Biochemist: Let's start with the two chains. The target is a putative nucleotidyltransferase from Bacteroidota, possibly one domain of it: MEIINIHTKTLERLCQKYSVKRMYVFGSVTTPLFTQESDLDFLIDFDDKLDFATYANNFFLLQEELSNLFHRKIDLITEKSLRNPYLIESINASKKMIYGSE
The binder is a nanobody, numbered sequentially along its chain, and this starting sequence is the first baseline: EVQLVESGGGLVQAGESLRLSCAASGSISSAYGVGWYRQPPGKQREGVAAILSDGLKLYAESVKGRFAISKANAKNTVYLQMNSLRPEDTAVYYCKVYTPLAAYWGQGTQVTVSS

This is the structural model for those sequences.
Amino acid sequence: MEIINIHTKTLERLCQKYSVKRMYVFGSVTTPLFTQESDLDFLIDFDDKLDFATYANNFFLLQEELSNLFHRKIDLITEKSLRNPYLIESINASKKMIYGSE
Amino acid sequence: EVQLVESGGGLVQAGESLRLSCAASGSISSAYGVGWYRQPPGKQREGVAAILSDGLKLYAESVKGRFAISKANAKNTVYLQMNSLRPEDTAVYYCKVYTPLAAYWGQGTQVTVSS
Repeated sequence: MEIINIHTKTLERLCQKYSVKRMYVFGSVTTPLFTQESDLDFLIDFDDKLDFATYANNFFLLQEELSNLFHRKIDLITEKSLRNPYLIESINASKKMIYGSE
Repeated sequence: EVQLVESGGGLVQAGESLRLSCAASGSISSAYGVGWYRQPPGKQREGVAAILSDGLKLYAESVKGRFAISKANAKNTVYLQMNSLRPEDTAVYYCKVYTPLAAYWGQGTQVTVSS
């Protein structure tokens, strides 16, 4: 979690810039198993009012900016993409909110 | 650099179906997203469908329920299945791939739907 906490201000700016309503981290970054070689897993939900073009563009640009910020592989997952109940349970068990409410 | 080539366009009658293909010259497995856009006569280019890297599929409201986007990473190919075509679907259809390096566009394929 310290790698996340170092960048809190930048992450807040990115969420505002790309209309992210909520952002979580999950997986290894929330555990003692996290290493310098680990991927970063983010779960996001965009503002409900984004049209197609803005939603897609913001997803692409946010993924690029996170990759540049952390210099490692970023798995960016939208809440709307989650359908597998096992995966949902696993994410919910480890996730920590880093931006937004609810 | 990725080159994109669309195919499968043509002239069809309203109510018929077409399947567009977009072949990429390189791997698209690492793309942030892939999509289809269209430019109707005398109008600006608009989004039709996209697949994001997390698998989420997006559709324009005007095509929801009629069009389906898919991709085959092993073939570096993106597809657009267009069913129940209407004259207002007449446009040049463009493939787009967004990668860490750049966004790439195909040259376009004409779809014409007559009544």
Which surface does it use?

Structural biologist: Mostly a helical patch on the target rich in aromatics: F52, Y55, A56, F59 and F60, with Q63 and E64 at its polar edge. Beside it lie the strand residues I77 and T78, then K80 and S81. The binder's CDR2 covers much of this, Y32 of CDR1 and Y98 of CDR3 reach F60, and framework Y37 touches F52. Everything here, structures and binding effects alike, is computed; nothing has been measured.

Biochemist: Trial 1 combines A50G and L58V in CDR2 with Y98E in CDR3. Do these mutations reduce binding to the target?

Structural biologist: Yes, predicted binding falls sharply, so the baseline stays. A50 packs against the target's F52, L58 against F52, Y55 and A56, and Y98 against F60. The variant has no reliable modelled pose, so its new contacts can't be read. A likely reason is that all three mutations give up nonpolar or aromatic surface over a greasy patch.

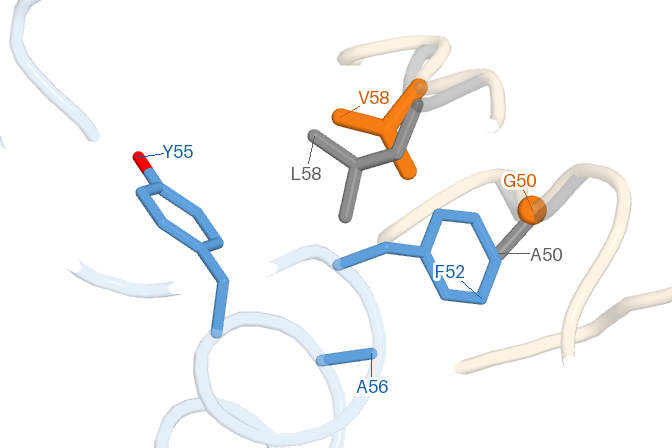
Trial 1, A50G and L58V near the target's F52, Y55 and A56, laid onto the earlier design's pose: old side chains gray, new ones orange, target residues blue. These views use one predicted model apiece and draw its polar contacts as dashes; only those that persist from model to model count as bonds in the text.

Biochemist: Trial 2 pairs Y32E in CDR1 with Y98T in CDR3. Hypothetically, would they make this binder worse at binding the target or better?

Structural biologist: Worse, and by a large predicted margin. In the baseline, Y32 lies against the target's F60, Q63 and E64, and Y98 against F60. No dependable pose emerges for the pair. Both aromatic rings are gone, and E32 would put a negative charge near the target's own E64, which probably hurts.

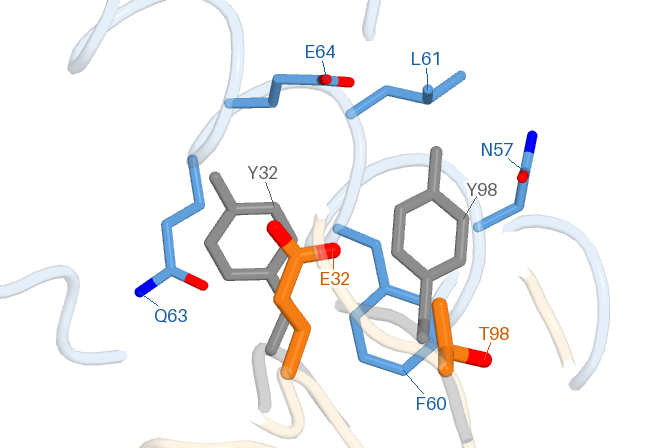
Trial 2, Y32E and Y98T, with the target's N57, F60, L61, Q63 and E64.

Biochemist: Trial 3 stays in CDR2, with A50G and S53G. How do they look for binding?

Structural biologist: Poor; predicted binding deteriorates, though less drastically than in the first two trials. A50 loses most of its contact with the target's F52 once it is glycine. S53 had a hydrogen bond to Q63, while G53 only grazes F59. Glycine has no side chain to replace either contact, which plausibly explains the drop.

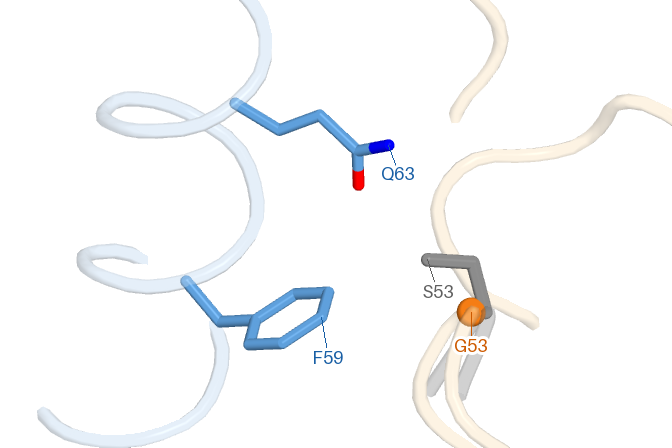
Trial 3, S53G, with the target's F59 and Q63.

Biochemist: Trial 4 makes L52F in CDR2 and T99M in CDR3. Do they impair binding of this binder to the target?

Structural biologist: No, predicted binding improves, and the baseline now carries F52 and M99. L52 packed on the target's Y55, F59 and F60; F52 packs on Y55, A56 and F59. T99 had no steady contact, and M99 merely brushes F60. Y32 and the backbone of L101 each gain a hydrogen bond to E64, while D54, L56 and L58 each lose a packing contact. An aromatic ring plausibly suits this aromatic surface, but the two mutations weren't separated.

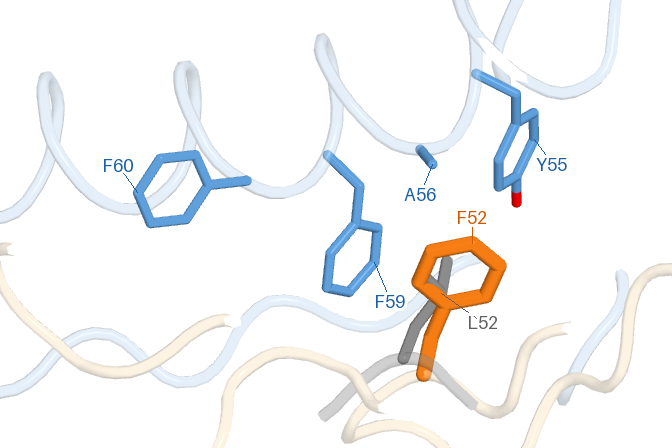
Trial 4, L52F, with the target's Y55, A56, F59 and F60.

Biochemist: Trial 5 brings L58F in CDR2, plus Y98R and L101M in CDR3. Do they reduce binding to the target?

Structural biologist: Yes, they reduce it greatly in the prediction, and the baseline is unchanged. L58 was packing on the target's F52 and Y55, Y98 on F60, and L101 was using its backbone to hydrogen-bond E64. The model can't place the variant with any certainty. R98 could in principle attract E64, so the contacts don't tell us which mutation does the damage.

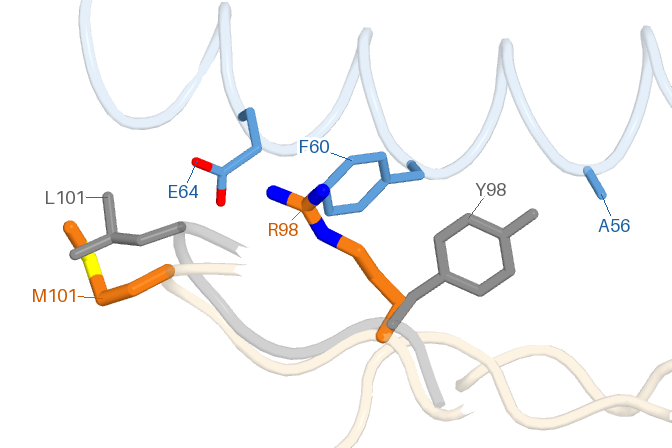
Trial 5, Y98R and L101M, laid onto the earlier design's pose, with the target's A56, F60 and E64.

Biochemist: Trial 6 has Y59L, at the end of CDR2, and L101G in CDR3. Would these make the binder worse at binding the target or better?

Structural biologist: Better, according to the prediction, and both L59 and G101 join the baseline. Yet the contacts hardly move. Position 59 only skims the target's F52 before and after, and residue 101 keeps its backbone hydrogen bond to E64. That bond doesn't need the leucine side chain, but nothing in the contacts explains the gain.

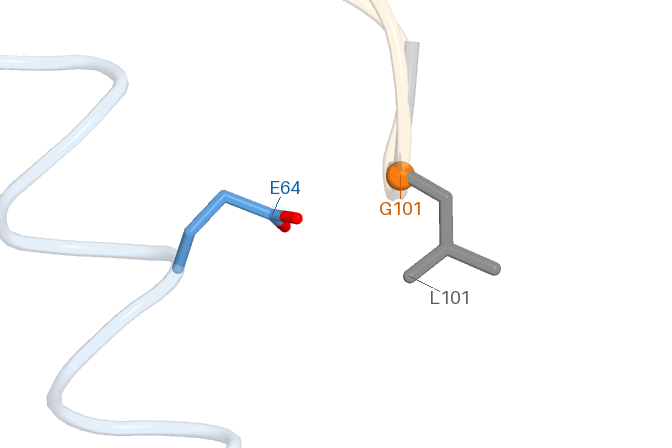
Trial 6, L101G, with the target's E64.

Biochemist: Trial 7 joins Y32R in CDR1 to A102P in CDR3. How does that pair look for binding?

Structural biologist: Poor; the predicted loss is large, and the baseline holds its place. R32 still packs on the target's F60, Q63 and E64, and exchanges the tyrosine's hydrogen bond to E64 for a salt bridge. S53 even gains a hydrogen bond to Q63. A102 had only a faint touch on F60, which P102 loses. On contacts alone this should look respectable, so they don't account for the result.

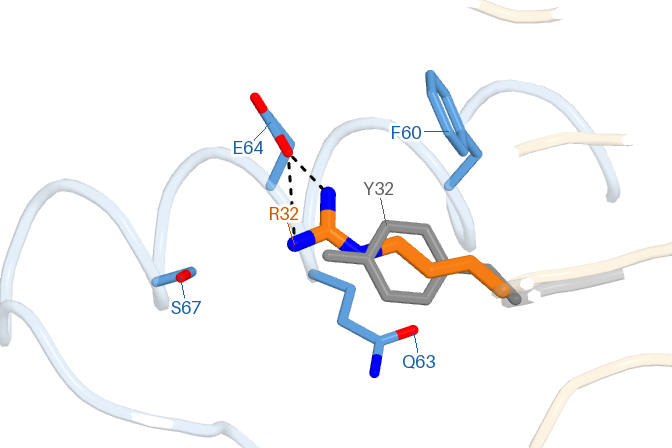
Trial 7, Y32R, with the target's F60, Q63, E64 and S67.

Biochemist: Trial 8 changes F52I in CDR2 and P100H in CDR3. Do they impair binding to the target?

Structural biologist: Yes, predicted binding is badly impaired. The baseline's F52 packs on the target's Y55, A56 and F59, whereas P100 makes only slight contact with E64. The variant's pose is too uncertain to read. Isoleucine is nonpolar but has no ring to set against the aromatic patch, a plausible part of the loss, though H100 came along too.

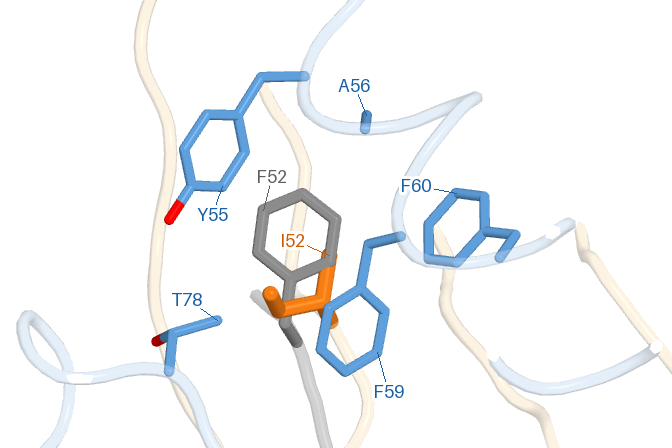
Trial 8, F52I, with the target's Y55, A56, F59, F60 and T78.

Biochemist: Trial 9 tests L56Q in CDR2 with Y98W in CDR3. Do they reduce binding to the target?

Structural biologist: Yes, there is a clear predicted reduction, so neither is kept. L56 packs on the target's Y55, K80 and S81. Q56 keeps Y55 and K80, drops S81, and adds hydrogen bonds to Y55 and T78. W98 packs on A56 and F60 just as Y98 did. Perhaps a polar side chain pays too much to leave water here, even with new hydrogen bonds.

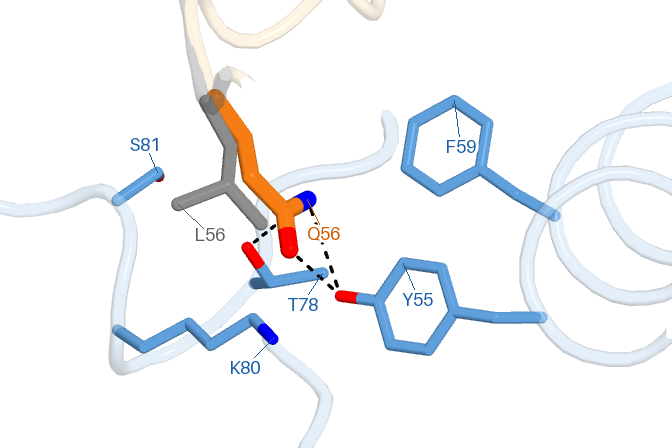
Trial 9, L56Q, with the target's Y55, F59, T78, K80 and S81.

Biochemist: Trial 10 stays within CDR2: F52L, which restores the starting residue, and L56M. Worse at binding the target, or better?

Structural biologist: Much worse in the prediction. L52 packs on the target's Y55, F59 and F60 but gives up A56, and Y37 loses F52. M56 keeps Y55 and K80 but not S81. There are gains as well: S53 bonds to Q63, and L58 packs on A56. Losing the aromatic ring at 52 is the likelier cause, though M56 isn't cleared by this trial.

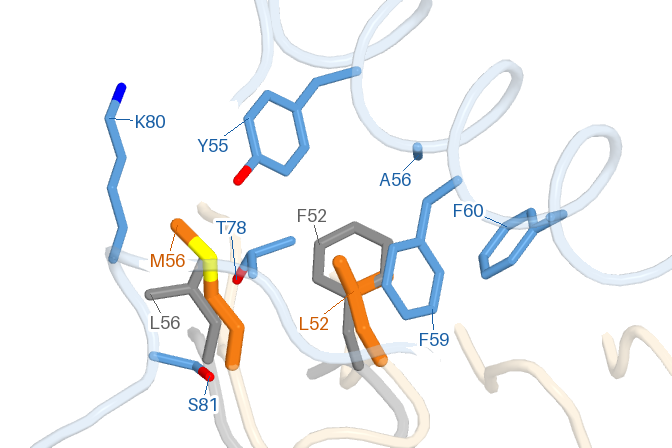
Trial 10, L56M and F52L, with the target's Y55, A56, F59, F60, T78, K80 and S81.

Biochemist: Trial 11 takes A50I and D54T, both in CDR2. How do they look for binding?

Structural biologist: Poor; predicted binding drops heavily, and the baseline remains. D54 is a busy residue: it packs on the target's F59, I77 and S81, and hydrogen-bonds to S81 and to both the side chain and backbone of T78. A50 sits on F52. The variant yields no trustworthy pose. Threonine lacks aspartate's charged carboxylate, so it may not sustain that bonding, but the bulkier I50 could also contribute.

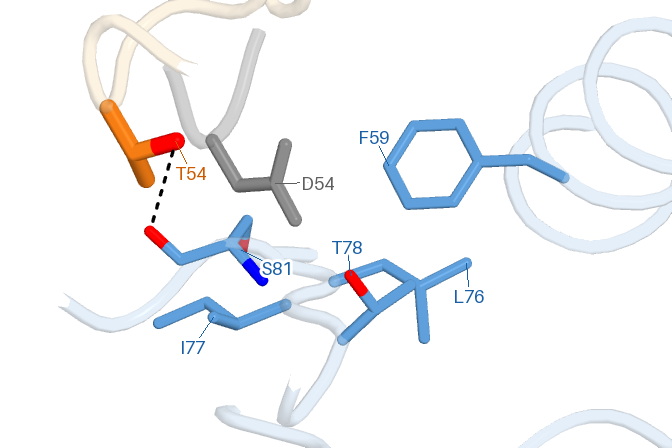
Trial 11, D54T, with the target's F59, L76, I77, T78 and S81.

Biochemist: Trial 12 puts Y32E in CDR1 together with G101R in CDR3. Do they impair binding of this binder to the target?

Structural biologist: Yes, severely, by prediction. Y32 packs on the target's F60, Q63 and E64 and hydrogen-bonds to E64, which also receives G101's backbone hydrogen bond. No clear pose survives the change. Repulsion between E32 and the target's E64 is a reasonable suspicion, but R101 can't be ruled out.

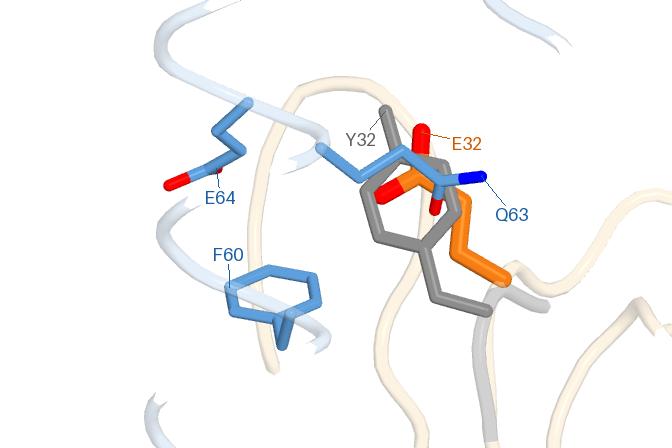
Trial 12, Y32E, with the target's F60, Q63 and E64.

Biochemist: Trial 13 has three mutations: V34A in CDR1, L56M in CDR2 and Y98K in CDR3. Do they reduce binding to the target?

Structural biologist: No, they increase it in the prediction, and A34, M56 and K98 enter the baseline. Position 34 has no steady target contact either way. M56 keeps the target's K80 and S81 but releases Y55. K98 gives up A56, stays on F60 and forms a salt bridge with E64, while F52 now reaches F60 too. Opposite charges meeting at E64 may well help, but the trial can't divide the credit.

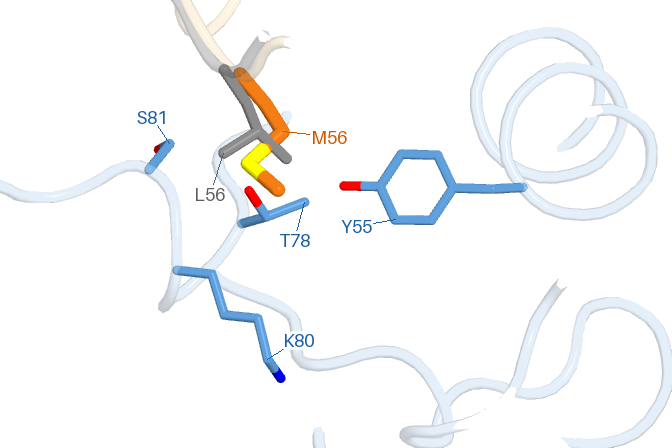
Trial 13, L56M, with the target's Y55, T78, K80 and S81.

Biochemist: Trial 14 is Y32D in CDR1 with A50V in CDR2. Would they make this binder worse at binding the target or better?

Structural biologist: Far worse, the prediction says. D32 still packs on the target's F60 and Q63 but loses both its packing and its hydrogen bond to E64. V50 keeps F52, yet Y37 loses it, and G101's backbone bond to E64 disappears. A negative charge facing E64 is probably unfavorable.

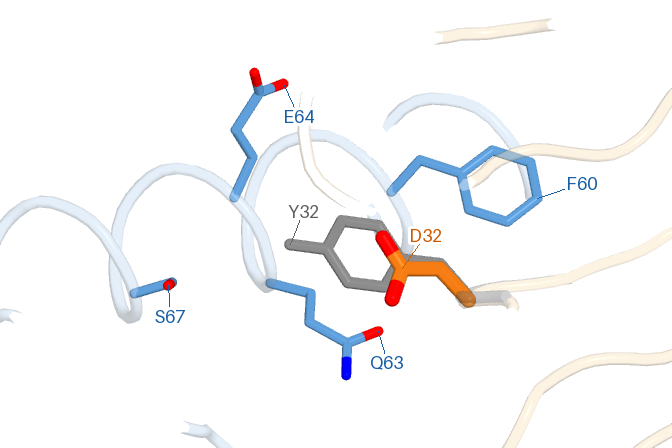
Trial 14, Y32D, with the target's F60, Q63, E64 and S67.

Biochemist: Trial 15 spans all three loops: Y32N, M56V and K96F. How do they look for binding?

Structural biologist: Poor; predicted binding weakens plainly, and the baseline stands. N32 packs on the target's F60 and Q63 but no longer engages E64. V56 keeps K80 and S81, and F96 packs on F60, where K96 only grazed it. D54 also loses its hydrogen bond to S81. The smaller N32, with no aromatic ring, is a plausible contributor, and F96's added contact doesn't make up the difference.

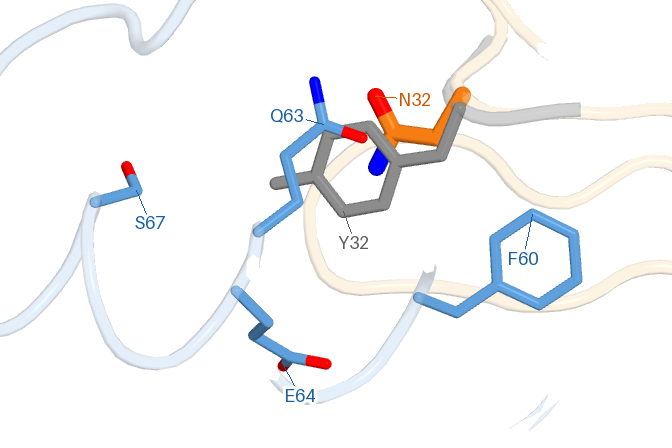
Trial 15, Y32N, with the target's F60, Q63, E64 and S67.

Biochemist: Trial 16 works along CDR2 with D54Q, L58V and L59I. Do they impair binding to the target?

Structural biologist: Yes, predicted binding is strongly impaired. D54 supplies the hydrogen bonds to the target's T78 and S81, L58 packs on F52 and Y55, and L59 barely meets F52. The variant can't be placed reliably. Glutamine is longer than aspartate and uncharged, so it may not reproduce D54's bonding, while V58 also offers less nonpolar surface.

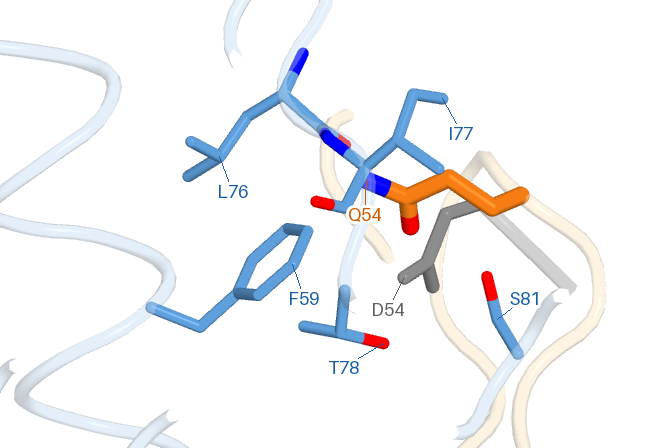
Trial 16, D54Q, laid onto the earlier design's pose, with the target's F59, L76, I77, T78 and S81.

Biochemist: Trial 17 returns two positions to their starting residues, M56L in CDR2 and K98Y in CDR3, while A34 stays. Do they reduce binding to the target?

Structural biologist: Yes, by a wide predicted margin. L56 regains the target's Y55 alongside K80 and S81. Y98 packs on A56 and F60 and hydrogen-bonds to N57, but the salt bridge to E64 is gone. Losing that charge pairing is a plausible reason, since the other contacts mostly grow.

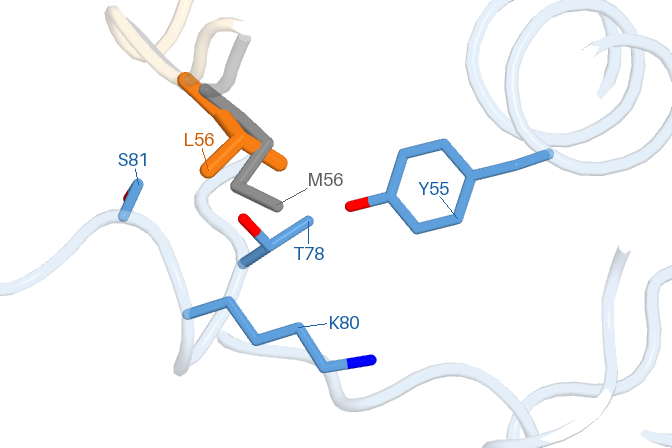
Trial 17, M56L, with the target's Y55, T78, K80 and S81.

Biochemist: Trial 18 combines F52L in CDR2 with K98E and A103S in CDR3. Worse at binding the target, or better?

Structural biologist: Much worse, as predicted binding goes. L52 loses the target's A56, though it keeps Y55, F59 and F60, and Y37 again loses F52. E98 stays on F60 without the salt bridge, and position 103 has no steady contact before or after. E98 now sets like charge against E64, and the ring at 52 is missing; either could matter.

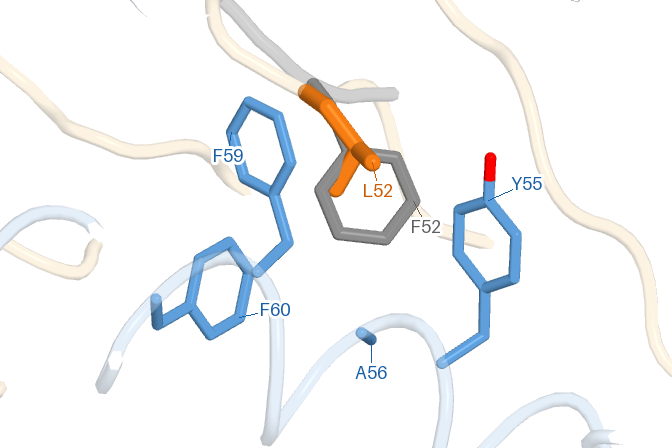
Trial 18, F52L, with the target's Y55, A56, F59 and F60.

Biochemist: Which design stands as the best, then?

Structural biologist: The baseline from trial 13, predicted to bind far better than the start. It carries V34A, L52F, L56M, Y59L, Y98K, T99M and L101G: EVQLVESGGGLVQAGESLRLSCAASGSISSAYGAGWYRQPPGKQREGVAAIFSDGMKLLAESVKGRFAISKANAKNTVYLQMNSLRPEDTAVYYCKVKMPGAAYWGQGTQVTVSS

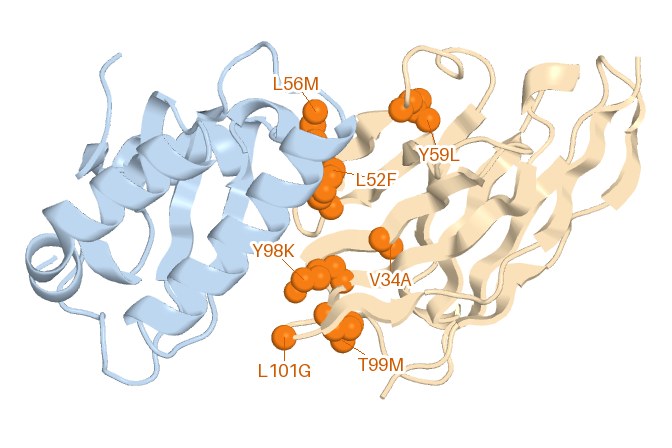
The whole final complex, target pale blue and binder pale orange, with the side chains that differ from the start as orange spheres.

Biochemist: What does this target want from a binder?

Structural biologist: The predictions favor an aromatic residue at 52, over the target's Y55, A56, F59 and F60. Leucine and isoleucine there always accompany losses, though never tested alone. They also favor keeping Y32 beside F60, Q63 and E64: glutamate, aspartate, asparagine and arginine all appear in weaker variants.

Biochemist: And the charged contacts?

Structural biologist: Keep D54 for T78 and S81; neither threonine nor glutamine appears in a successful variant. At 98, lysine looks best, touching F60 and pairing with E64. Positive charge alone may not be enough, since R98 failed in company with two other mutations. Acidic residues near E64 look like ones to avoid, at 32 and 98 alike.

Biochemist: What about the smaller contacts?

Structural biologist: Keep alanine at 50 and leucine at 58, both against F52; every replacement tried came in a losing combination. Position 56 seems to want a nonpolar side chain near K80 and S81, but whether methionine truly beats leucine is unresolved. Glycine serves well at 101, where the backbone makes the bond to E64. And don't simply count contacts: several variants gain some and are still predicted to bind worse.